User: What is the target?

Reply: It is an SRPBCC family protein from Halobacteria, possibly a single domain of it. All structures and binding outcomes here are computed predictions, not laboratory measurements.

User: Here is the target: MLIDDALPTFDVTQIRHVVVDAPPDATYRAVMDIDFMQMGAAVRVLNELRALPERIRTLARGERWDGMPAAVTLGDLFESTGYVVLGERESDEFVFGAVGKFWKPDIEWVDIAPDGFTTFDRPGYAKLAIGFSVRPYGTDRTLLSYEARTATTDPGARRRFRRYWTLIGPFAGYLMQQALGHIKAEAEEYRIPVR

And the starting nanobody: QVQLVESGGGLVQAGGSLRLSCAASGSLFGVILMGWYRQAPGKQRELVAAILFDGKIIYADSVKGRFTLSRDNAKNTVYLQMNSLKPEDTAVYYCNVGSVGDYWGQGTQVTVSS

Structure prediction before any mutation:
Amino acid sequence: MLIDDALPTFDVTQIRHVVVDAPPDATYRAVMDIDFMQMGAAVRVLNELRALPERIRTLARGERWDGMPAAVTLGDLFESTGYVVLGERESDEFVFGAVGKFWKPDIEWVDIAPDGFTTFDRPGYAKLAIGFSVRPYGTDRTLLSYEARTATTDPGARRRFRRYWTLIGPFAGYLMQQALGHIKAEAEEYRIPVR
Amino acid sequence: QVQLVESGGGLVQAGGSLRLSCAASGSLFGVILMGWYRQAPGKQRELVAAILFDGKIIYADSVKGRFTLSRDNAKNTVYLQMNSLKPEDTAVYYCNVGSVGDYWGQGTQVTVSS
């Protein structure tokens, strides 16, 4: 799998699955079309909570808070953050990732090229790889899988990440299960098996 | 806090059987996934079998018809019955409980000799 090429060694992993009543191609298109802000009220509330430290700082400066964006697609994610595509096999696998200090309220991103991700080893950081895969599952169904891997670049970063992950990890896993449910629903709307 | 205790691994000849157990203790809030994964040396970690949120049980194609996943809710235990074992089934087997948090066992070695 492409995620093994991107981040073969890691400190923590999170895996989720869903069976989708649609072919792998339709399911893959739904993965690529995901909008993180349209996946339900719980996702919106969590995103507002993550924005809360920045909102407090903005208001304390007497500045206007602009709010959360109306939509966050994969394209928006890659344009506005340190996330980069690490690999893709059309209708099979899609892997992206980032390097940063994710435990900070304002995430400190490292600007990396995709081919620099695997070998990145500068102390004080975490490396995050996220993969989606689609596999045939019986007749005209798909096993959609999500995996998130995190490695840290030194013991200090590992302690900071573990503290952060104890608080955030449960919510991240729950959110990704909700995201898989949304992707399933969209893919099944695309399902026209007679083509 | 959740603790997972895996047992039942070991050495077995091809065609033999093993039963893996994963006993979960502690607070299990919002369970979404309970299952088994395996990793052979130099290979990727792969799904073996899981019970999904909706109660659906999934199996990897390589183990369908040979492996059976079951759960004892009274004991908070999942079992993996592995029959007709092949050398290709040799791996470290990991129990996973996906809930509000993710919990992994330490792994149990299964070795299938020819």

Where does it sit?

Reply: It lies against the target's strand from T13 to V19, with Y137, R141 and L143 in nearby strands, and D4, G169, P170, Y174 and Q177 in helices. Numbering runs sequentially along each chain, without an antibody scheme. The binder uses framework residues as well as its three CDR loops.

User: Does a candidate with S99E in CDR3 outperform the starting design?

Reply: No, it is predicted to underperform. Binder S99 only grazes target R16. Glutamate might seem a natural partner for arginine, but the candidate has no reliable pose, so the contacts cannot explain the loss.

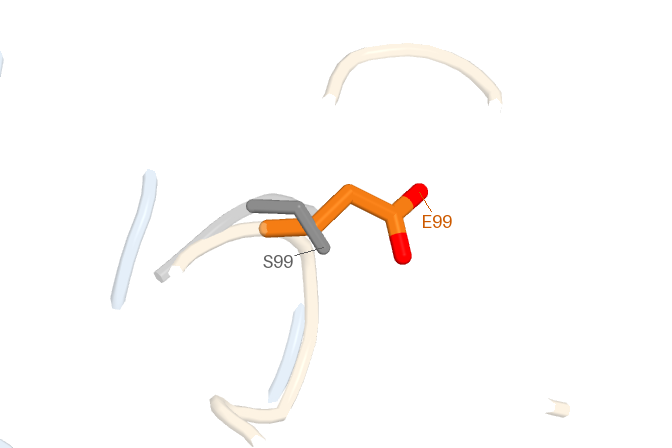
S99E is overlaid on the earlier pose, with the old side chain gray and the new one orange; target residues, blue in these views, are too distant to appear. Only one of the repeated predictions is pictured each time, with dashes for its possible hydrogen bonds; only those that persist from model to model count as bonds in the text.

User: Would G101L with D102Y, both in CDR3, hurt binding?

Reply: Yes, the predicted loss is large. Binder G101 brushes target P170, while D102 lies against Q14 and forms a salt bridge with R16. The candidate does not dock convincingly. Losing the charge and adding bulk are both plausible causes.

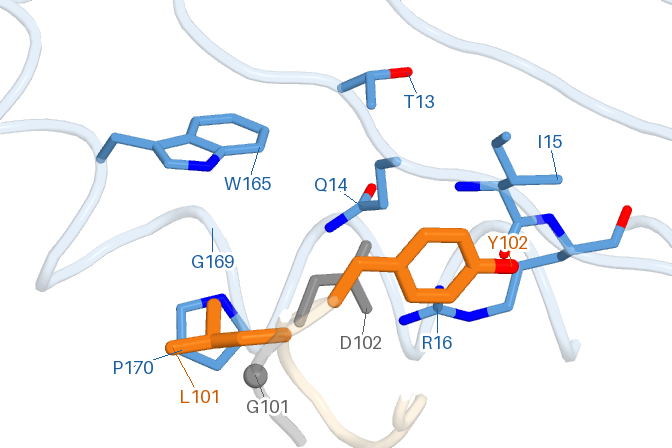
G101L and D102Y are overlaid on the earlier pose near target Q14, R16 and P170.

User: Is a candidate with L52Y and Y59L in CDR2 a stronger binder or a weaker one?

Reply: Much weaker, in the prediction. Binder L52 rests on target H17, and Y59 just reaches Y137. No dependable pose emerges. Tyrosine may be too large at 52, but the substitutions' effects cannot be separated.

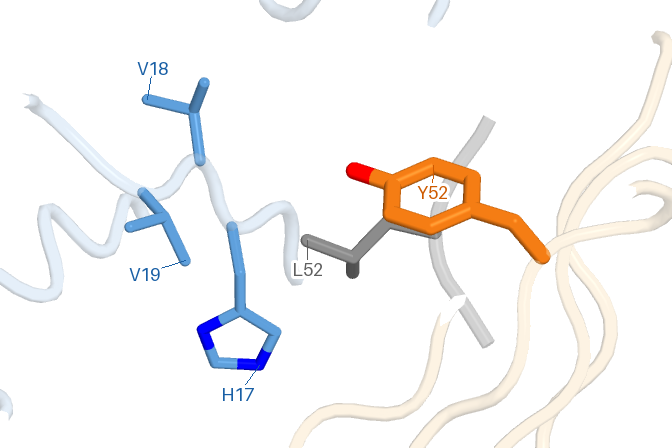
L52Y is overlaid on the earlier pose beside target H17, V18 and V19.

User: Does G101N outperform the starting design?

Reply: No, it is expected to bind less well, and its placement is uncertain. Glycine makes little contact with target P170, so its value may lie in letting CDR3 bend or fit closely.

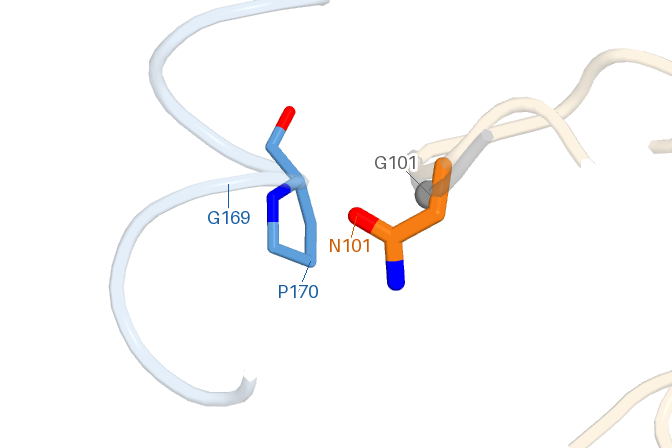
G101N is overlaid on the earlier pose near target G169 and P170.

User: Would I57L in CDR2 hurt?

Reply: Yes, it is predicted to hurt badly, leaving no clear pose. Binder I57 hardly meets target Y137, so contacts do not explain this. Isoleucine's branching near the backbone may support the local strand shape.

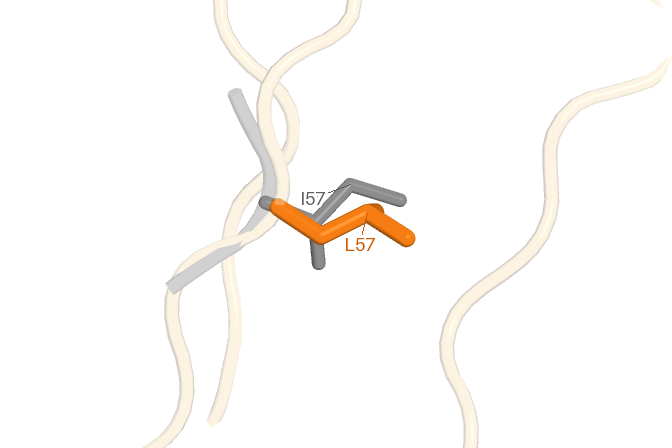
I57L is overlaid on the earlier pose, with no target residue near enough to draw.

User: Which describes I32Y in CDR1, stronger or weaker?

Reply: Stronger, as modelled. Binder I32 lies against target Q177; tyrosine keeps that contact and also reaches R16 and Y174. Its broad ring probably helps by spanning strand and helix. I32Y is carried forward as the best design so far.

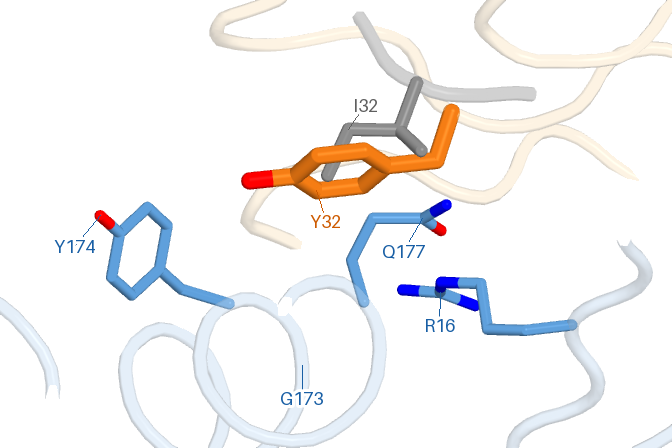
I32Y is shown with target R16, G173, Y174 and Q177.

User: Does Y32I with S99W outperform that design?

Reply: No, it is predicted to fall far short. This removes the tyrosine ring and puts a bulky residue at binder position 99, whose backbone hydrogen-bonds to target R16 in the best design so far. The resulting pose is too uncertain to interpret.

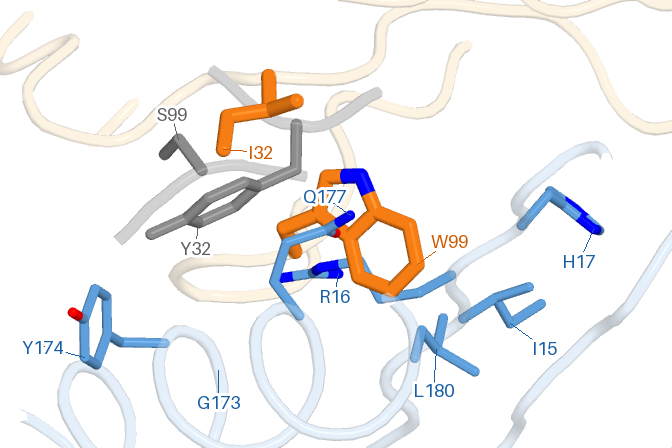
Y32I and S99W are overlaid on the earlier pose near target R16, Y174 and Q177.

User: Would Y32S with S99W hurt?

Reply: Yes, predicted binding falls. Binder S32 makes no lasting contact, and W99 leans on target Y174 without the backbone bond to R16. Binder L33 shifts from target H17 to R16, while L47 picks up H17. The loss is smaller than with Y32I, perhaps because serine leaves room for tryptophan.

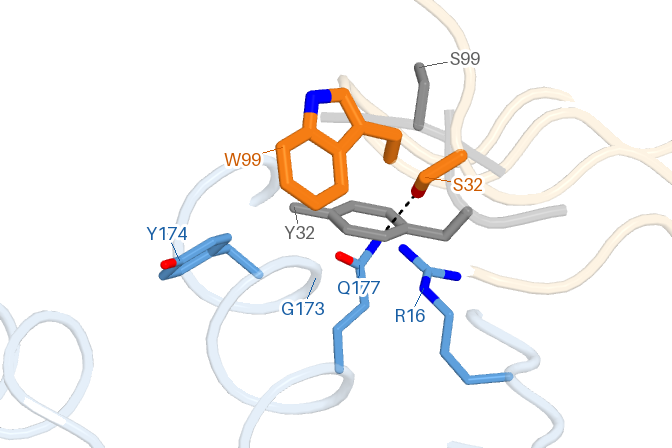
Y32S and S99W are shown with target R16, Y174 and Q177.

User: Is Y32F with D102N stronger or weaker?

Reply: Far weaker, by prediction, with no trustworthy pose. Binder position 32 keeps its ring but loses its hydroxyl. Position 102 loses the charge of the aspartate, which pairs with target R16 and also hydrogen-bonds to Q14. Either change could be responsible.

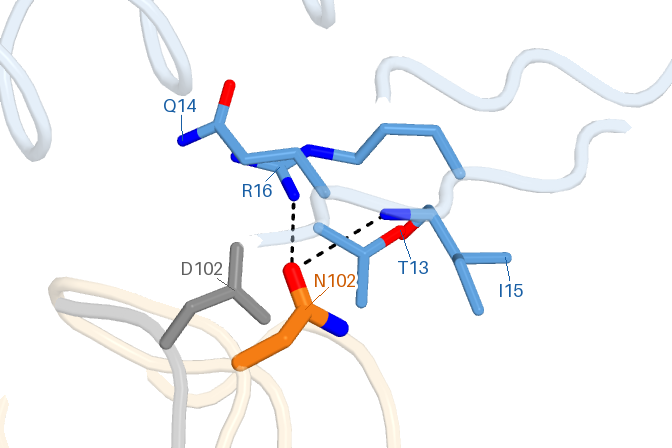
D102N is shown with target T13, Q14, I15 and R16.

User: Does L52M with I57L outperform the best design so far?

Reply: No, computed binding is much poorer. Binder L52 nestles against target H17 and V18, and I57 skims Y137; the candidate finds no convincing position. I57L is damaging alone in the starting design, so this says little about methionine.

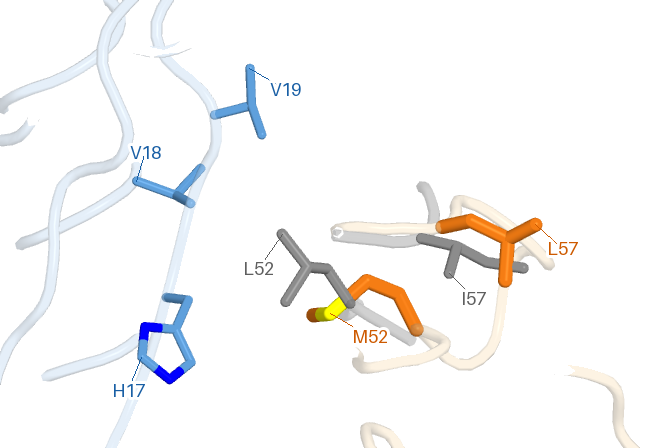
L52M and I57L are shown with target H17, V18 and V19.

User: Would L52V with I57Q hurt?

Reply: Yes, a large loss is expected, again without a reliable pose. Valine shortens the binder side chain facing target H17 and V18, and glutamine makes position 57 polar. Neither is tested alone, though every candidate replacing I57 fares poorly.

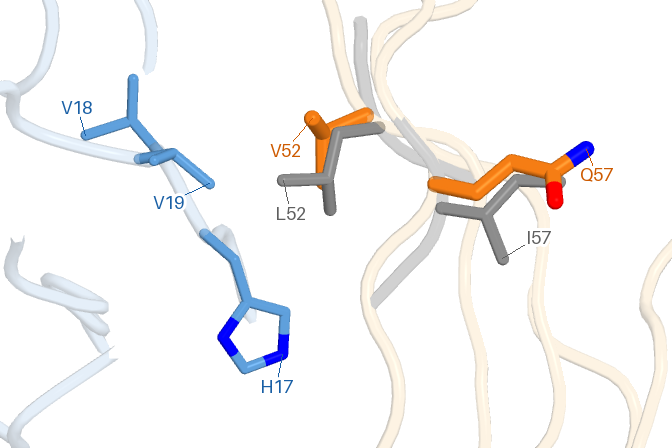
L52V and I57Q are shown with target H17, V18 and V19.

User: Is L33F in CDR1 stronger or weaker?

Reply: Weaker, the prediction says. Binder L33 sits against target H17, whereas phenylalanine holds no consistent contact. Binder I58 also loses H17, and K56 ends up near target R141, a like charge. The larger ring seems to disturb the fit around the histidine.

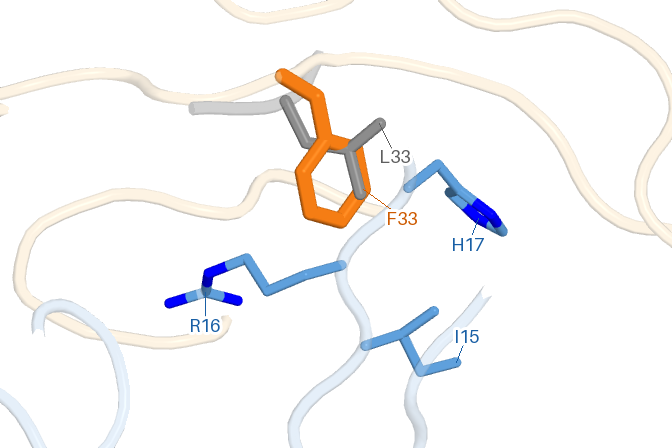
L33F is shown with target I15, R16 and H17.

User: Does L52I outperform the best design so far?

Reply: Yes, it is predicted to bind better. Leucine presses against target H17 and V18, while isoleucine only brushes H17, V18 and V19, so the contacts do not explain the gain. Isoleucine may suit the CDR2 backbone better. L52I is kept alongside I32Y.

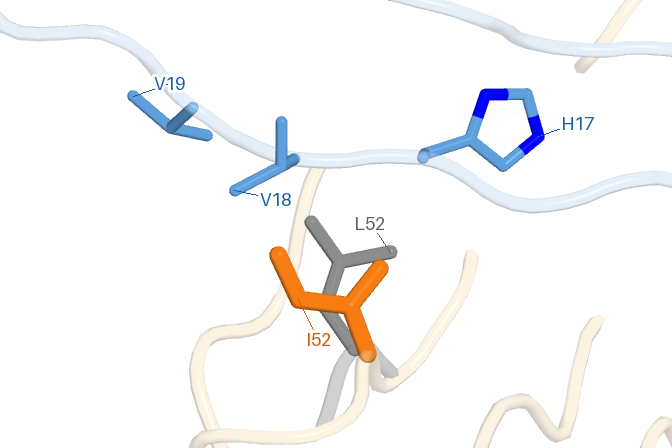
L52I is shown with target H17, V18 and V19.

User: Would L33I with G98E in CDR3 hurt?

Reply: Yes, severely, according to the prediction. The substitutions reshape the binder's contact with target H17 and add an acidic side chain where G98 skirts R16. With no credible pose, neither can be singled out.

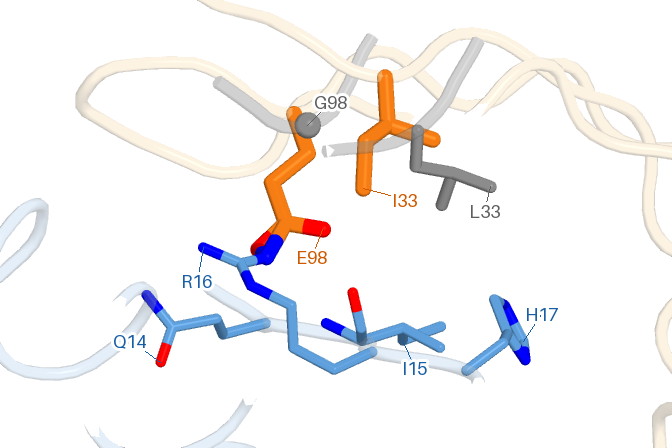
L33I and G98E are shown with target Q14, I15, R16 and H17.

User: Is D102T stronger or weaker?

Reply: It is modelled as weaker. Threonine gives up target Q14 and the R16 salt bridge, instead touching T13 and hydrogen-bonding to its backbone. Binder Y32 also loses target Q177, and L33 loses H17. This suggests the aspartate helps position the wider interface.

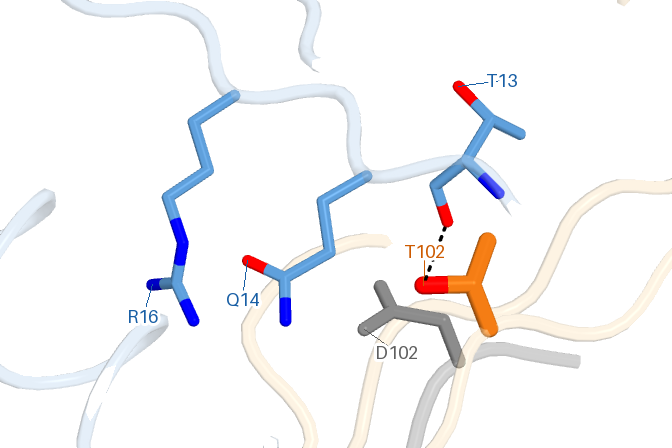
D102T is shown with target T13, Q14 and R16.

User: Does G98E alone outperform the best design so far?

Reply: No, it is predicted to underperform by a wide margin. Where glycine scarcely touches target R16, glutamate forms a salt bridge with it and rests on I15. But binder D102 loses both R16 and Q14 and moves against T13. The new acid appears to displace a better-placed one.

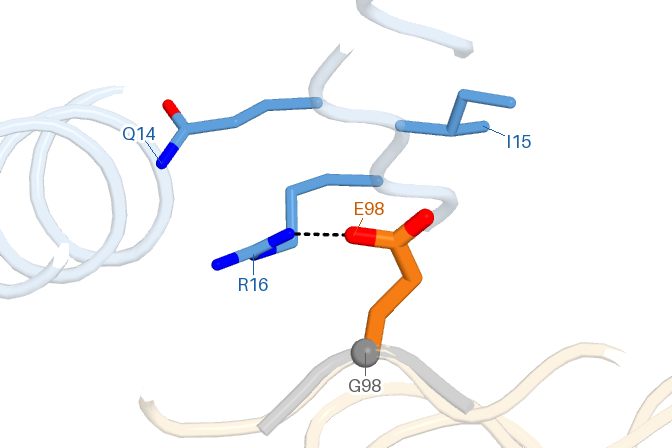
G98E is shown with target Q14, I15 and R16.

User: Would Y32Q with D102L hurt?

Reply: Yes, expected binding drops sharply, and no pose is dependable. The binder loses its ring against target R16 and Q177, and leucine cannot reproduce aspartate's polar bonds to Q14 and R16. Both losses may contribute.

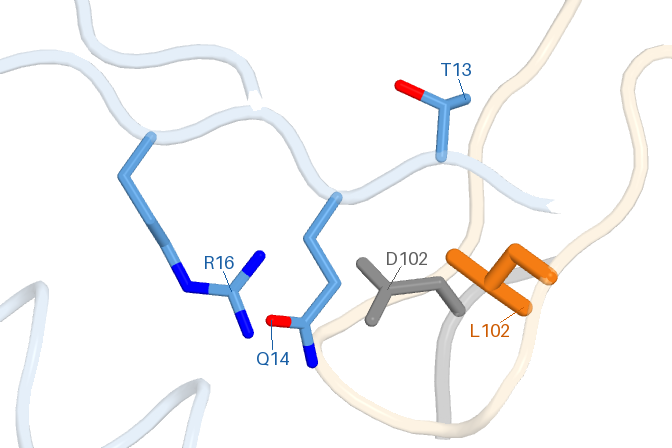
D102L is shown with target T13, Q14 and R16.

User: Is F53S in CDR2 with V100A in CDR3 stronger or weaker?

Reply: Stronger, in the prediction. Binder F53 lies against target Q177, and serine replaces that packing with a hydrogen bond. V100 rests on target P170, while alanine just grazes G169 and P170. A better polar match or less crowding could help, but neither substitution is tested alone. Both are kept.

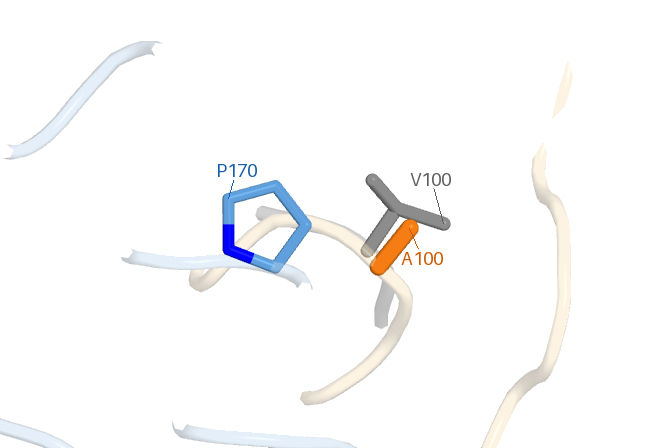
V100A is shown beside target P170.

User: Which design is best overall?

Reply: The one carrying I32Y, L52I, F53S and V100A. It is predicted to bind far better than the start, with moderate confidence in its interface.

Its sequence is: QVQLVESGGGLVQAGGSLRLSCAASGSLFGVYLMGWYRQAPGKQRELVAAIISDGKIIYADSVKGRFTLSRDNAKNTVYLQMNSLKPEDTAVYYCNVGSAGDYWGQGTQVTVSS

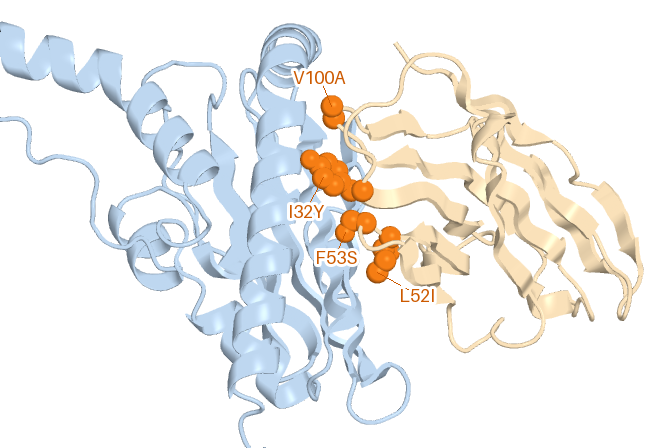
The whole final complex shows the target in pale blue, the binder in pale orange and the substituted side chains as orange spheres.

User: What does this target want from a binder?

Reply: The predictions favor a close fit along the target's T13 to V19 strand. Target R16 is central: binder D102 supplies a salt bridge to it while hydrogen-bonding to Q14, S99 offers a backbone hydrogen bond, and the Y32 ring reaches from R16 to Q177.

Around target H17, they favor medium-sized aliphatic side chains at binder L33, I52 and I58, with I58 also covering Y137 and L143. Small residues at binder 53 and 100 are favored as a pair, with S53 bonding to target Q177.

The binder's Y37 hydrogen-bonds to target H17, Y37 and W104 cover I15, Q44 meets D4, and K56 meets V19. These contacts persist from the start, though no substitution tests them.

The predictions argue against removing the charge at binder 102, adding acids at 98 or 99, or putting phenylalanine at 33. They also favor leaving G98, G101 and I57 alone, even though these residues make little contact with the target.